A lone lysine on a helix stands out in this binding site, which is otherwise built from strands and loops. The target is a bacterial protein containing DUF503, possibly just one domain of it, and the binder is a nanobody. All structures and binding outcomes here are predicted, and none is measured.

Target sequence: MGMVIGFGTISLRLPENNTLKGKRKIIKSILGKMKNTFNVSAAEVDYNDVHRKAEIGFSMVGNETGHINSKMDKLINMVDDSGIAELIDTQIEIMHC

Starting nanobody: QVQLVETGGGSVQAGDSLTLSCAASERLDSFNVLGWYRQVPGKEREPVAALLVADDSANYADSVEGRFTISRDNAKNTMYLRMSSLKPEDTAVYYCAAITFSGGKGPSAYWGQGTQVTVSS

Backbone model:
């Protein structure tokens, strides 16, 4: 098993959020955890001006496919535990070479 | 048809620095992830760095973290790998890659032809 790049998108709803300022705070917190806790490059890539939706793009270098999937499972749990963001969809791709 | 061309490889001594360049035939903003891979003969090609185009943030293999830096210059359609504190273990053919989110459709990456980096002790 060789090292891989994992990448893709995460789609979120923020059903109780009414402002772009509120969205920025929520998304900044999620991006911070992706970057600092899981060592994943992440940024908002769509719906920037929509206060109840976000799409986050991500990329990471990982030791193997299972490592990347484990990180994604933990990230999904973090979003669910937050109670303020609803995960709609994840699209994960693994680049082996 | 996307073309990527690496330059900047060569022979150096352990502890030296070297910067690789990868010129693209299309705008780098049309891709989602930019990457550098390396391959030692007889081994699988492995990633060393990935750059998320949306915010230019980078992620690295543990073996190069703190020594290598991936970056890009959009005006020149060129990405870079700055390698410092080079070790004999970094000897490899280095390839750049431009990656798109394909959603399972066809090849998601374009590759350069590679440039040799040789680090002598």
């Amino acid at each position: 098993m060789g090292m891989v790049i994992g990448f893709g998108t995460i789609s979120l709803r923020l059903p109780e959020n009414n402002t772009l300022k509120g969205k920025r705070k929520i998304i900044k917190s999620i991006l911070g955890k992706m970057k600092n806790t899981f060592n994943v490059s992440a940024a908002e890539v769509d719906y920037n001006d929509v206060h109840r939706k976000a799409e986050i793009g991500f990329s990471m270098v990982g030791n193997e496919t299972g490592h990347i999937n484990s990180k994604m499972d933990k990230l999904i749990n973090m979003v669910d535990d937050s109670g303020i963001a609803e995960l709609i969809d994840t699209q994960i791709e693994i680049m082996h070479c | 048809q996307v073309q990527l061309v690496e330059t900047g490889g060569g022979s150096v001594q352990a502890g030296d620095s070297l910067t690789l360049s990868c010129a693209a035939s299309e705008r780098l903003d049309s891709f989602n992830v930019l990457g550098w891979y390396r391959q030692v003969p007889g081994k699988e090609r492995e990633p060393v760095a990935a750059l998320l185009v949306a915010d230019d943030s980078a992620n690295y293999a543990d073996s190069v973290e703190g020594r290598f830096t991936i970056s890009r210059d959009n005006a020149k359609n060129t990405m870079y790998l700055r390698m410092s504190s080079l070790k004999p273990e970094d000897t490899a053919v280095y390839y750049c890659a431009a990656i798109t989110f394909s959603g399972g459709k066809g090849p998601s990456a374009y590759w350069g032809q590679g440039t040799q980096v040789t680090v002598s002790s």

Numbering runs sequentially along each chain, with no antibody scheme. Every mutation is in the nanobody, and each round is compared with the working design, the best one so far.

Q: What follows from mutating asparagine 59 to lysine in CDR2 and proline 107 to serine in CDR3?

A: Predicted binding is improved, and both mutations enter the working design. Asn59 hydrogen-bonds to the backbone of target Asn39 and Val61, whereas the longer Lys59 bonds to Asn39 and lies against it and Val40. Pro107 has no lasting contact, but Ser107 touches target Phe7 and bonds to Glu93 through backbone and side chain, which proline cannot do. It takes over that job from the binder's Ser102, while Ser57 replaces Ala58 in bonding to target Ser41. Either mutation could account for the gain.

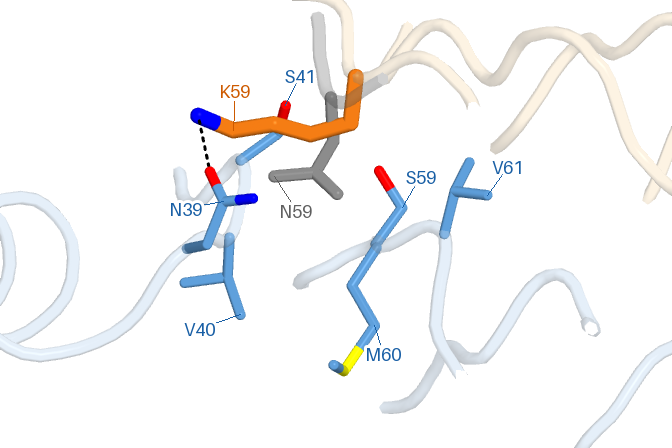
Asparagine 59 to lysine near target Asn39, Val40 and Val61, with the old side chain gray, the new one orange and target residues blue. Each close-up shows one of several predicted models, with close polar atoms joined by dashes; the description keeps to bonds found in a majority of the models.

Q: How does the design fare with valine 33 to lysine in CDR1 and leucine 52 to valine in CDR2?

A: The pair is predicted to be very harmful, leaving no reliable complex. Val33 rests on target Ser59, and Leu52 covers Ser41, Ala42, Ala43, Gly57 and Phe58. Lysine may bury a charge, and valine may be too short to span that patch.

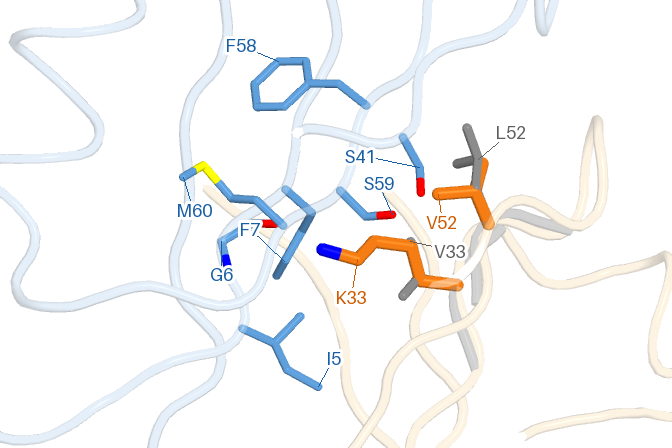
Leucine 52 to valine and valine 33 to lysine, overlaid on the earlier pose by target Ser41, Phe58 and Ser59.

Q: What about aspartate 55 to methionine in CDR2, with glycine 106 to alanine in CDR3?

A: Predicted binding is sharply reduced, and the binder's placement becomes uncertain. Asp55 lies against target Ala43, while Gly106 only grazes Glu93. Methionine removes a negative charge near target Lys35, which may be the cost.

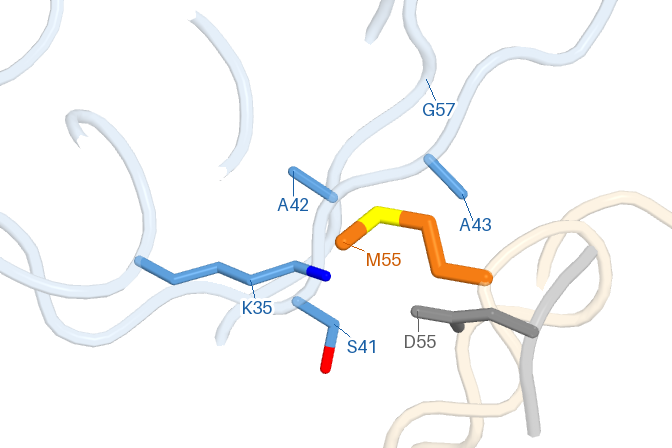
Aspartate 55 to methionine, overlaid on the earlier pose by target Lys35 and Ala43.

Q: What happens with alanine 97 to threonine and glycine 106 to methionine, both in CDR3?

A: This is computed to be favorable, and both join the working design. Thr97 leans on target Met95 as alanine does, perhaps more snugly, and Met106 still only grazes Glu93. The binder's Phe101 also reaches target Val45. These modest shifts do not show which mutation helps, but room for methionine at 106 points to position 55 as the previous round's problem.

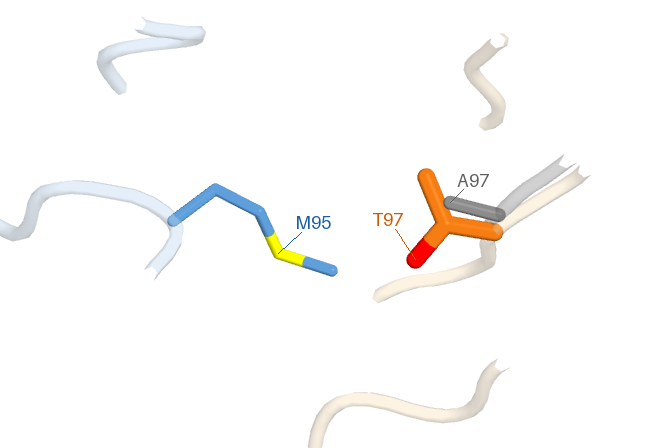
Alanine 97 to threonine beside target Met95.

Q: What is the effect of asparagine 32 to arginine in CDR1, with aspartate 55 to glutamate?

A: It is predicted to be strongly deleterious, with no dependable binding arrangement. Asn32 merely brushes target Val45, while Asp55 now forms a salt bridge with target Lys35. Glutamate keeps the charge, so either its extra length or the bulky arginine may be responsible.

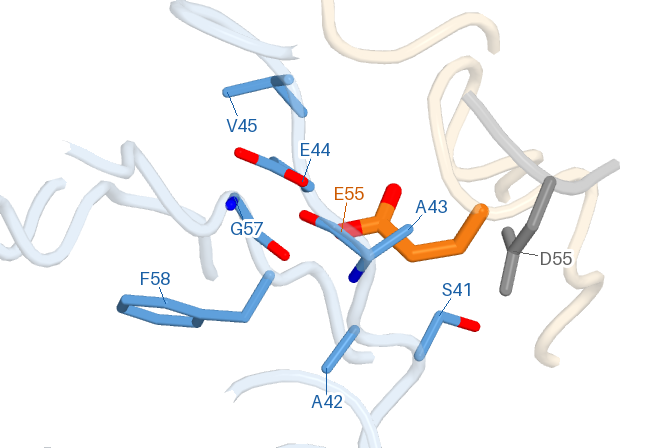
Aspartate 55 to glutamate, overlaid on the earlier pose by target Ala43, Glu44 and Val45.

Q: How do phenylalanine 101 to lysine and glycine 104 to aspartate, both in CDR3, turn out?

A: They are computed to be highly unfavorable, and no clear complex emerges. Phe101 sits on target Phe7, Thr9 and Val45, a largely nonpolar surface ill suited to a charge. Gly104 bonds through its backbone to target Gln91, possibly in a conformation that aspartate resists.

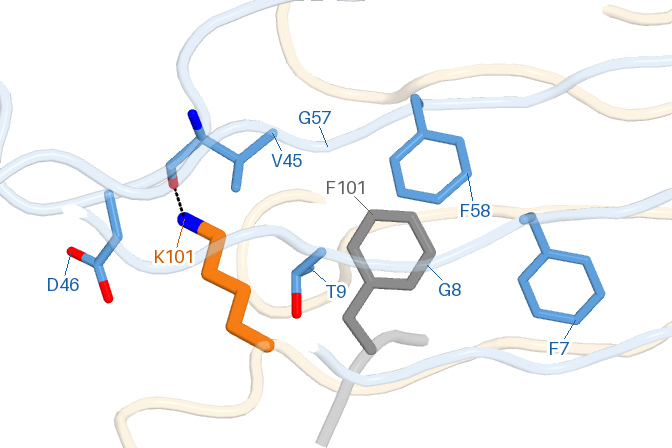
Phenylalanine 101 to lysine near target Phe7, Thr9 and Val45.

Q: Suppose leucine 52 goes to glutamine and, in CDR3, isoleucine 99 to leucine?

A: Predicted binding is greatly reduced, without a settled orientation. Glutamine brings a polar amide to the patch around target Ala42 and Gly57, where it may lack partners. Ile99 nestles against target Phe7 and Met95, and leucine, though equally greasy, branches differently.

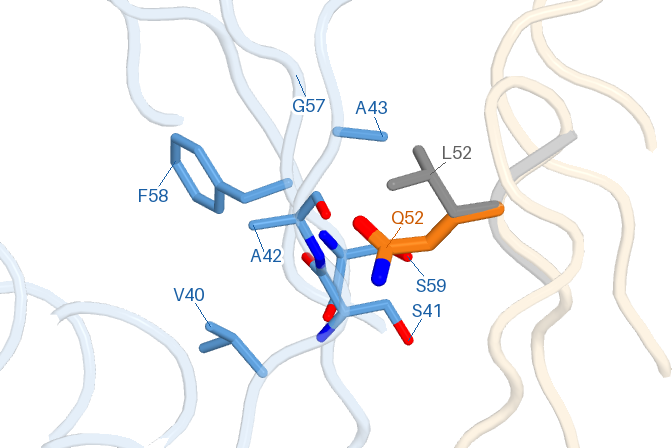
Leucine 52 to glutamine, overlaid on the earlier pose by target Ala42, Gly57 and Phe58.

Q: What comes of phenylalanine 101 to isoleucine, with serine 102 to alanine in the same loop?

A: The combination is predicted to be very harmful. Ile101 keeps target Phe7 and Thr9 but trades Val45 for Gly8. Ala102 gains a backbone bond to target Gln91 where serine has no stable contact, yet the binder's Ser57 loses its backbone bond to Ser41. A flat ring may cover this surface better than a branched chain.

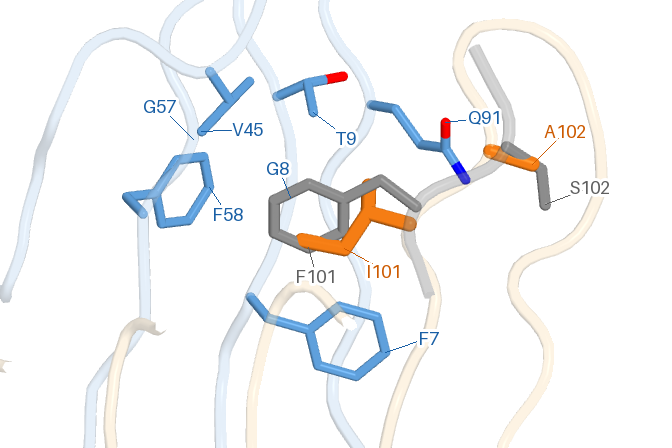
Phenylalanine 101 to isoleucine and serine 102 to alanine near target Phe7, Thr9 and Gln91.

Q: What of glycine 35 to tyrosine in CDR1, with isoleucine 99 to tyrosine?

A: Together they are computed to be strongly unfavorable, giving no trustworthy complex. Gly35 just reaches target Ile5, and Ile99 already fills the space by Phe7 and Met95. Two large rings probably overcrowd this region.

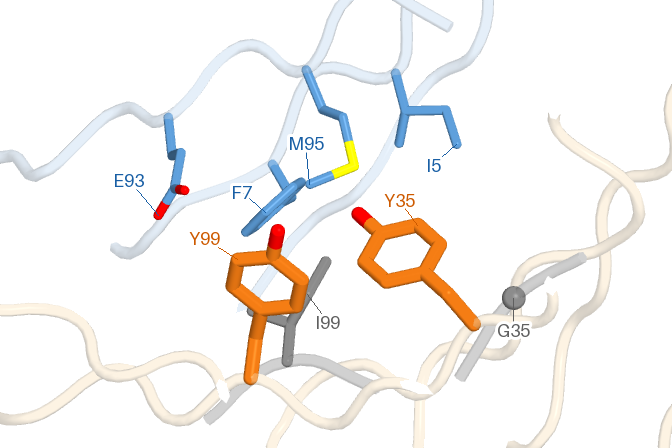
Isoleucine 99 to tyrosine and glycine 35 to tyrosine near target Ile5, Phe7 and Met95.

Q: How about alanine 50 to valine in CDR2 and tyrosine 110 to phenylalanine in CDR3?

A: Predicted binding is much reduced, and the docking is unresolved. Ala50 presses on target Ile5, perhaps leaving no room for valine. Tyr110 hardly meets target Met95, so contacts say little about losing its hydroxyl.

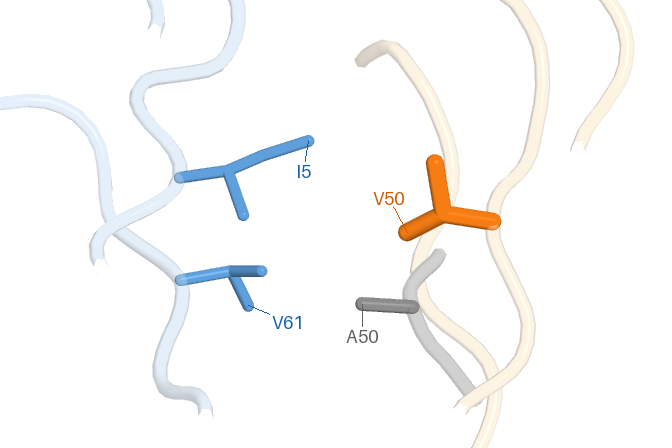
Alanine 50 to valine near target Ile5 and Val61.

Q: And alanine 50 to glycine, with threonine 97 to phenylalanine?

A: This pair is predicted to be severely deleterious, with no convincing fit. Glycine removes the methyl that meets target Ile5, while phenylalanine may be too large for the place Thr97 occupies against Met95.

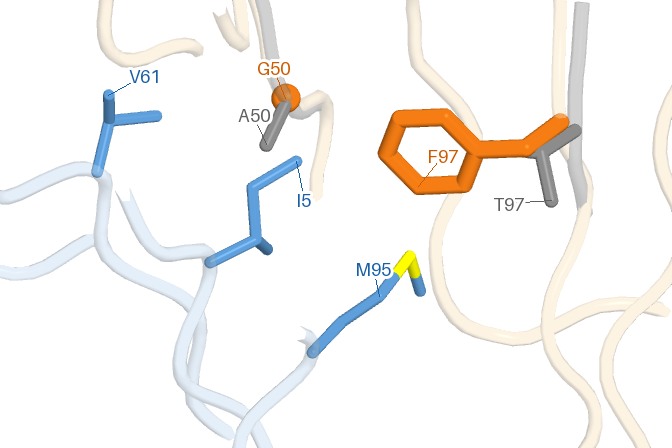
Threonine 97 to phenylalanine and alanine 50 to glycine near target Ile5 and Met95.

Q: What results from glycine 35 to alanine and phenylalanine 101 to tryptophan?

A: They are predicted to be harmful, though less drastically. Ala35 skims target Ile5 as glycine does. Trp101 keeps target Phe7 and Thr9 but exchanges Val45 for Gly57, and the binder's framework Tyr37 loses its hydrogen bond to the Ile5 backbone. Added bulk at either position may nudge the surfaces out of register.

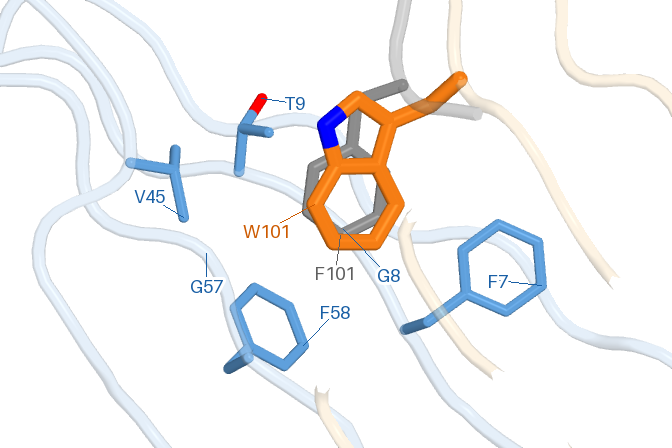
Phenylalanine 101 to tryptophan near target Phe7, Thr9, Val45 and Gly57.

Q: What do alanine 58 to leucine in CDR2 and lysine 105 to tyrosine in CDR3 do?

A: Predicted binding is heavily reduced, and no firm arrangement remains. Ala58 only brushes target Ser41, as Lys105 does Gln91 and Glu93. Such faint contacts do not explain the result.

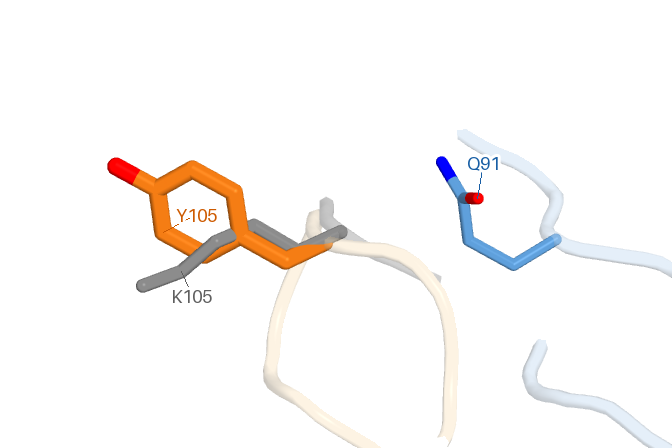
Lysine 105 to tyrosine beside target Gln91.

Q: How does leucine 52 to arginine fare alongside aspartate 55 to threonine?

A: The change is computed to be very unfavorable, and the complex is poorly defined. Arginine puts a long, charged chain on leucine's uncharged patch, and threonine cannot form the salt bridge with target Lys35. Either could be enough.

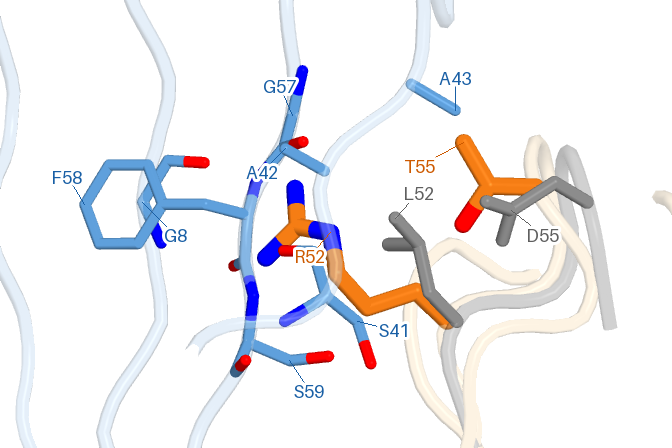
Leucine 52 to arginine and aspartate 55 to threonine, overlaid on the earlier pose by target Ser41, Ala43 and Gly57.

Q: What if leucine 52 goes to phenylalanine and serine 102 to glycine?

A: That is predicted to be highly deleterious, with no assured placement. Phenylalanine is nonpolar like leucine, so the patch around target Ala42 and Gly57 may select for shape as well. Ser102 has no consistent contact to lose, though glycine could loosen the loop.

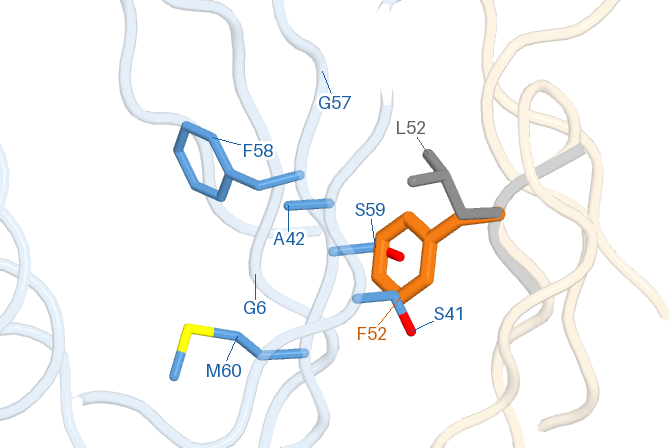
Leucine 52 to phenylalanine, overlaid on the earlier pose by target Ala42, Gly57 and Phe58.

Q: What follows from serine 57 to aspartate in CDR2 and tyrosine 110 to aspartate?

A: Predicted binding is reduced by a wide margin. Asp57 keeps serine's hydrogen bonds to target Ser41, and Asp110 gives up a faint touch on Met95. The binder's Met106 settles onto target Phe7 and Glu93, but Tyr37 loses its bond to Ile5, Phe101 leaves Val45 and Ser107 leaves Phe7. The damage appears to be indirect.

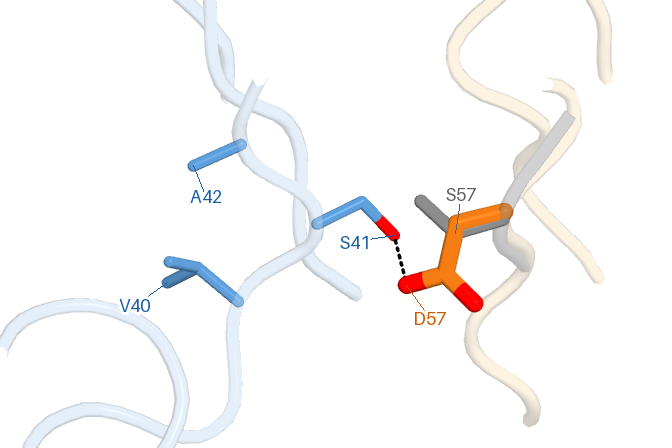
Serine 57 to aspartate near target Val40, Ser41 and Ala42.

Q: What happens with valine 33 to alanine and serine 107 to tyrosine?

A: They are predicted to be very harmful, yielding no credible complex. Alanine offers less to rest on target Ser59. Tyrosine is probably too big to tuck against target Phe7 while bonding to Glu93 as Ser107 does.

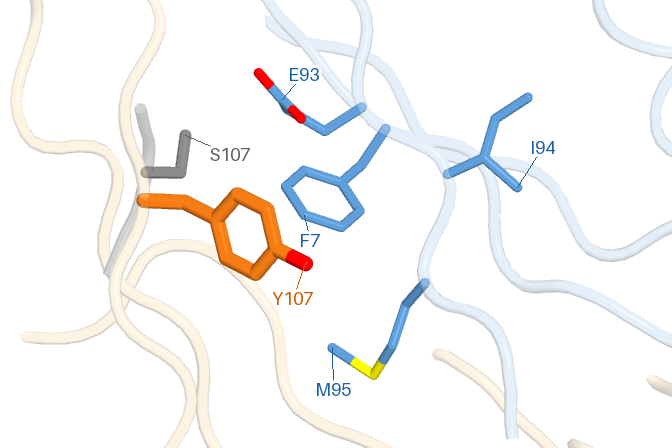
Serine 107 to tyrosine near target Phe7, Glu93 and Met95.

Q: What about valine 33 to serine, with alanine 50 to leucine?

A: This is computed to be strongly unfavorable, and the binding mode is left in doubt. Serine removes nonpolar bulk from against target Ser59, and leucine likely crowds Ile5. Smaller and larger replacements for Ala50 both fare badly, suggesting a close fit, although none is tested alone.

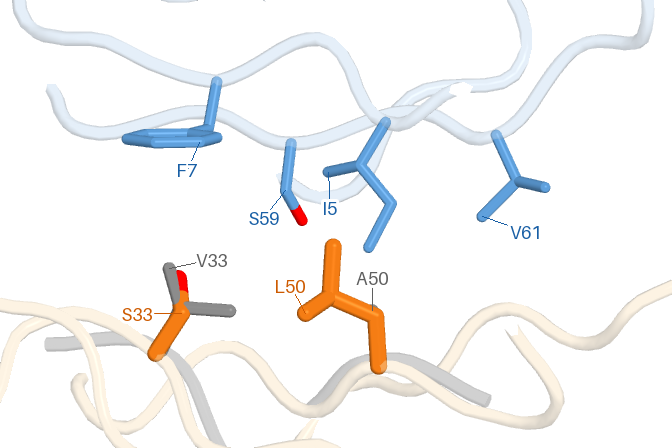
Alanine 50 to leucine and valine 33 to serine near target Ile5, Ser59 and Val61.

The best design overall is the working design from round four, carrying Lys59, Thr97, Met106 and Ser107. Its predicted binding is greatly improved over the start, and its interface is modelled with confidence.

Final nanobody: QVQLVETGGGSVQAGDSLTLSCAASERLDSFNVLGWYRQVPGKEREPVAALLVADDSAKYADSVEGRFTISRDNAKNTMYLRMSSLKPEDTAVYYCTAITFSGGKMSSAYWGQGTQVTVSS

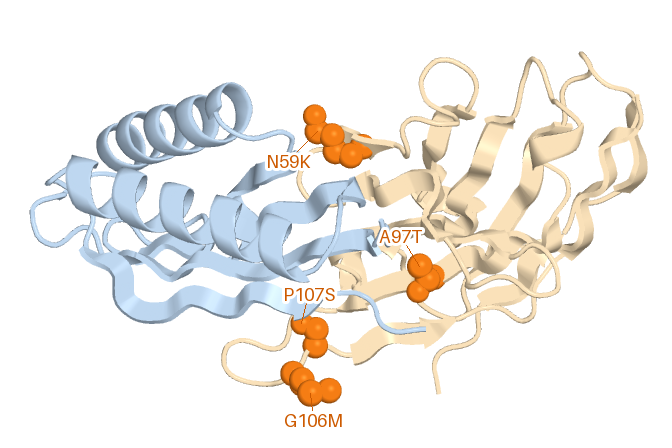
The final complex, with the target pale blue, the binder pale orange and side chains that differ from the start as orange spheres.

For this target, the predictions favor closely sized, mostly nonpolar side chains across the strands: the binder's Val33 on target Ser59, Ala50 on Ile5, Leu52 around Ala42 and Gly57, Thr97 on Met95, Ile99 against Phe7 and Met95, and Phe101 over Phe7, Thr9 and Val45. Framework Tyr37, Arg45, Pro47 and Trp111, never varied, extend this contact over target Met3, Ile5, Val61, Met95 and Cys97.

Around that core, they favor polar partners: the binder's Asp55 for target Lys35, Ser57 for Ser41, Lys59 for Asn39, the Gly104 backbone for Gln91, and a small Ser107 for Glu93. They disfavor charge at binder positions 33, 52 and 101, large rings at 35, 97, 99 and 107, resizing at 50 or 52, and replacing Asp55. Because every mutation comes paired with another, each preference remains an inference.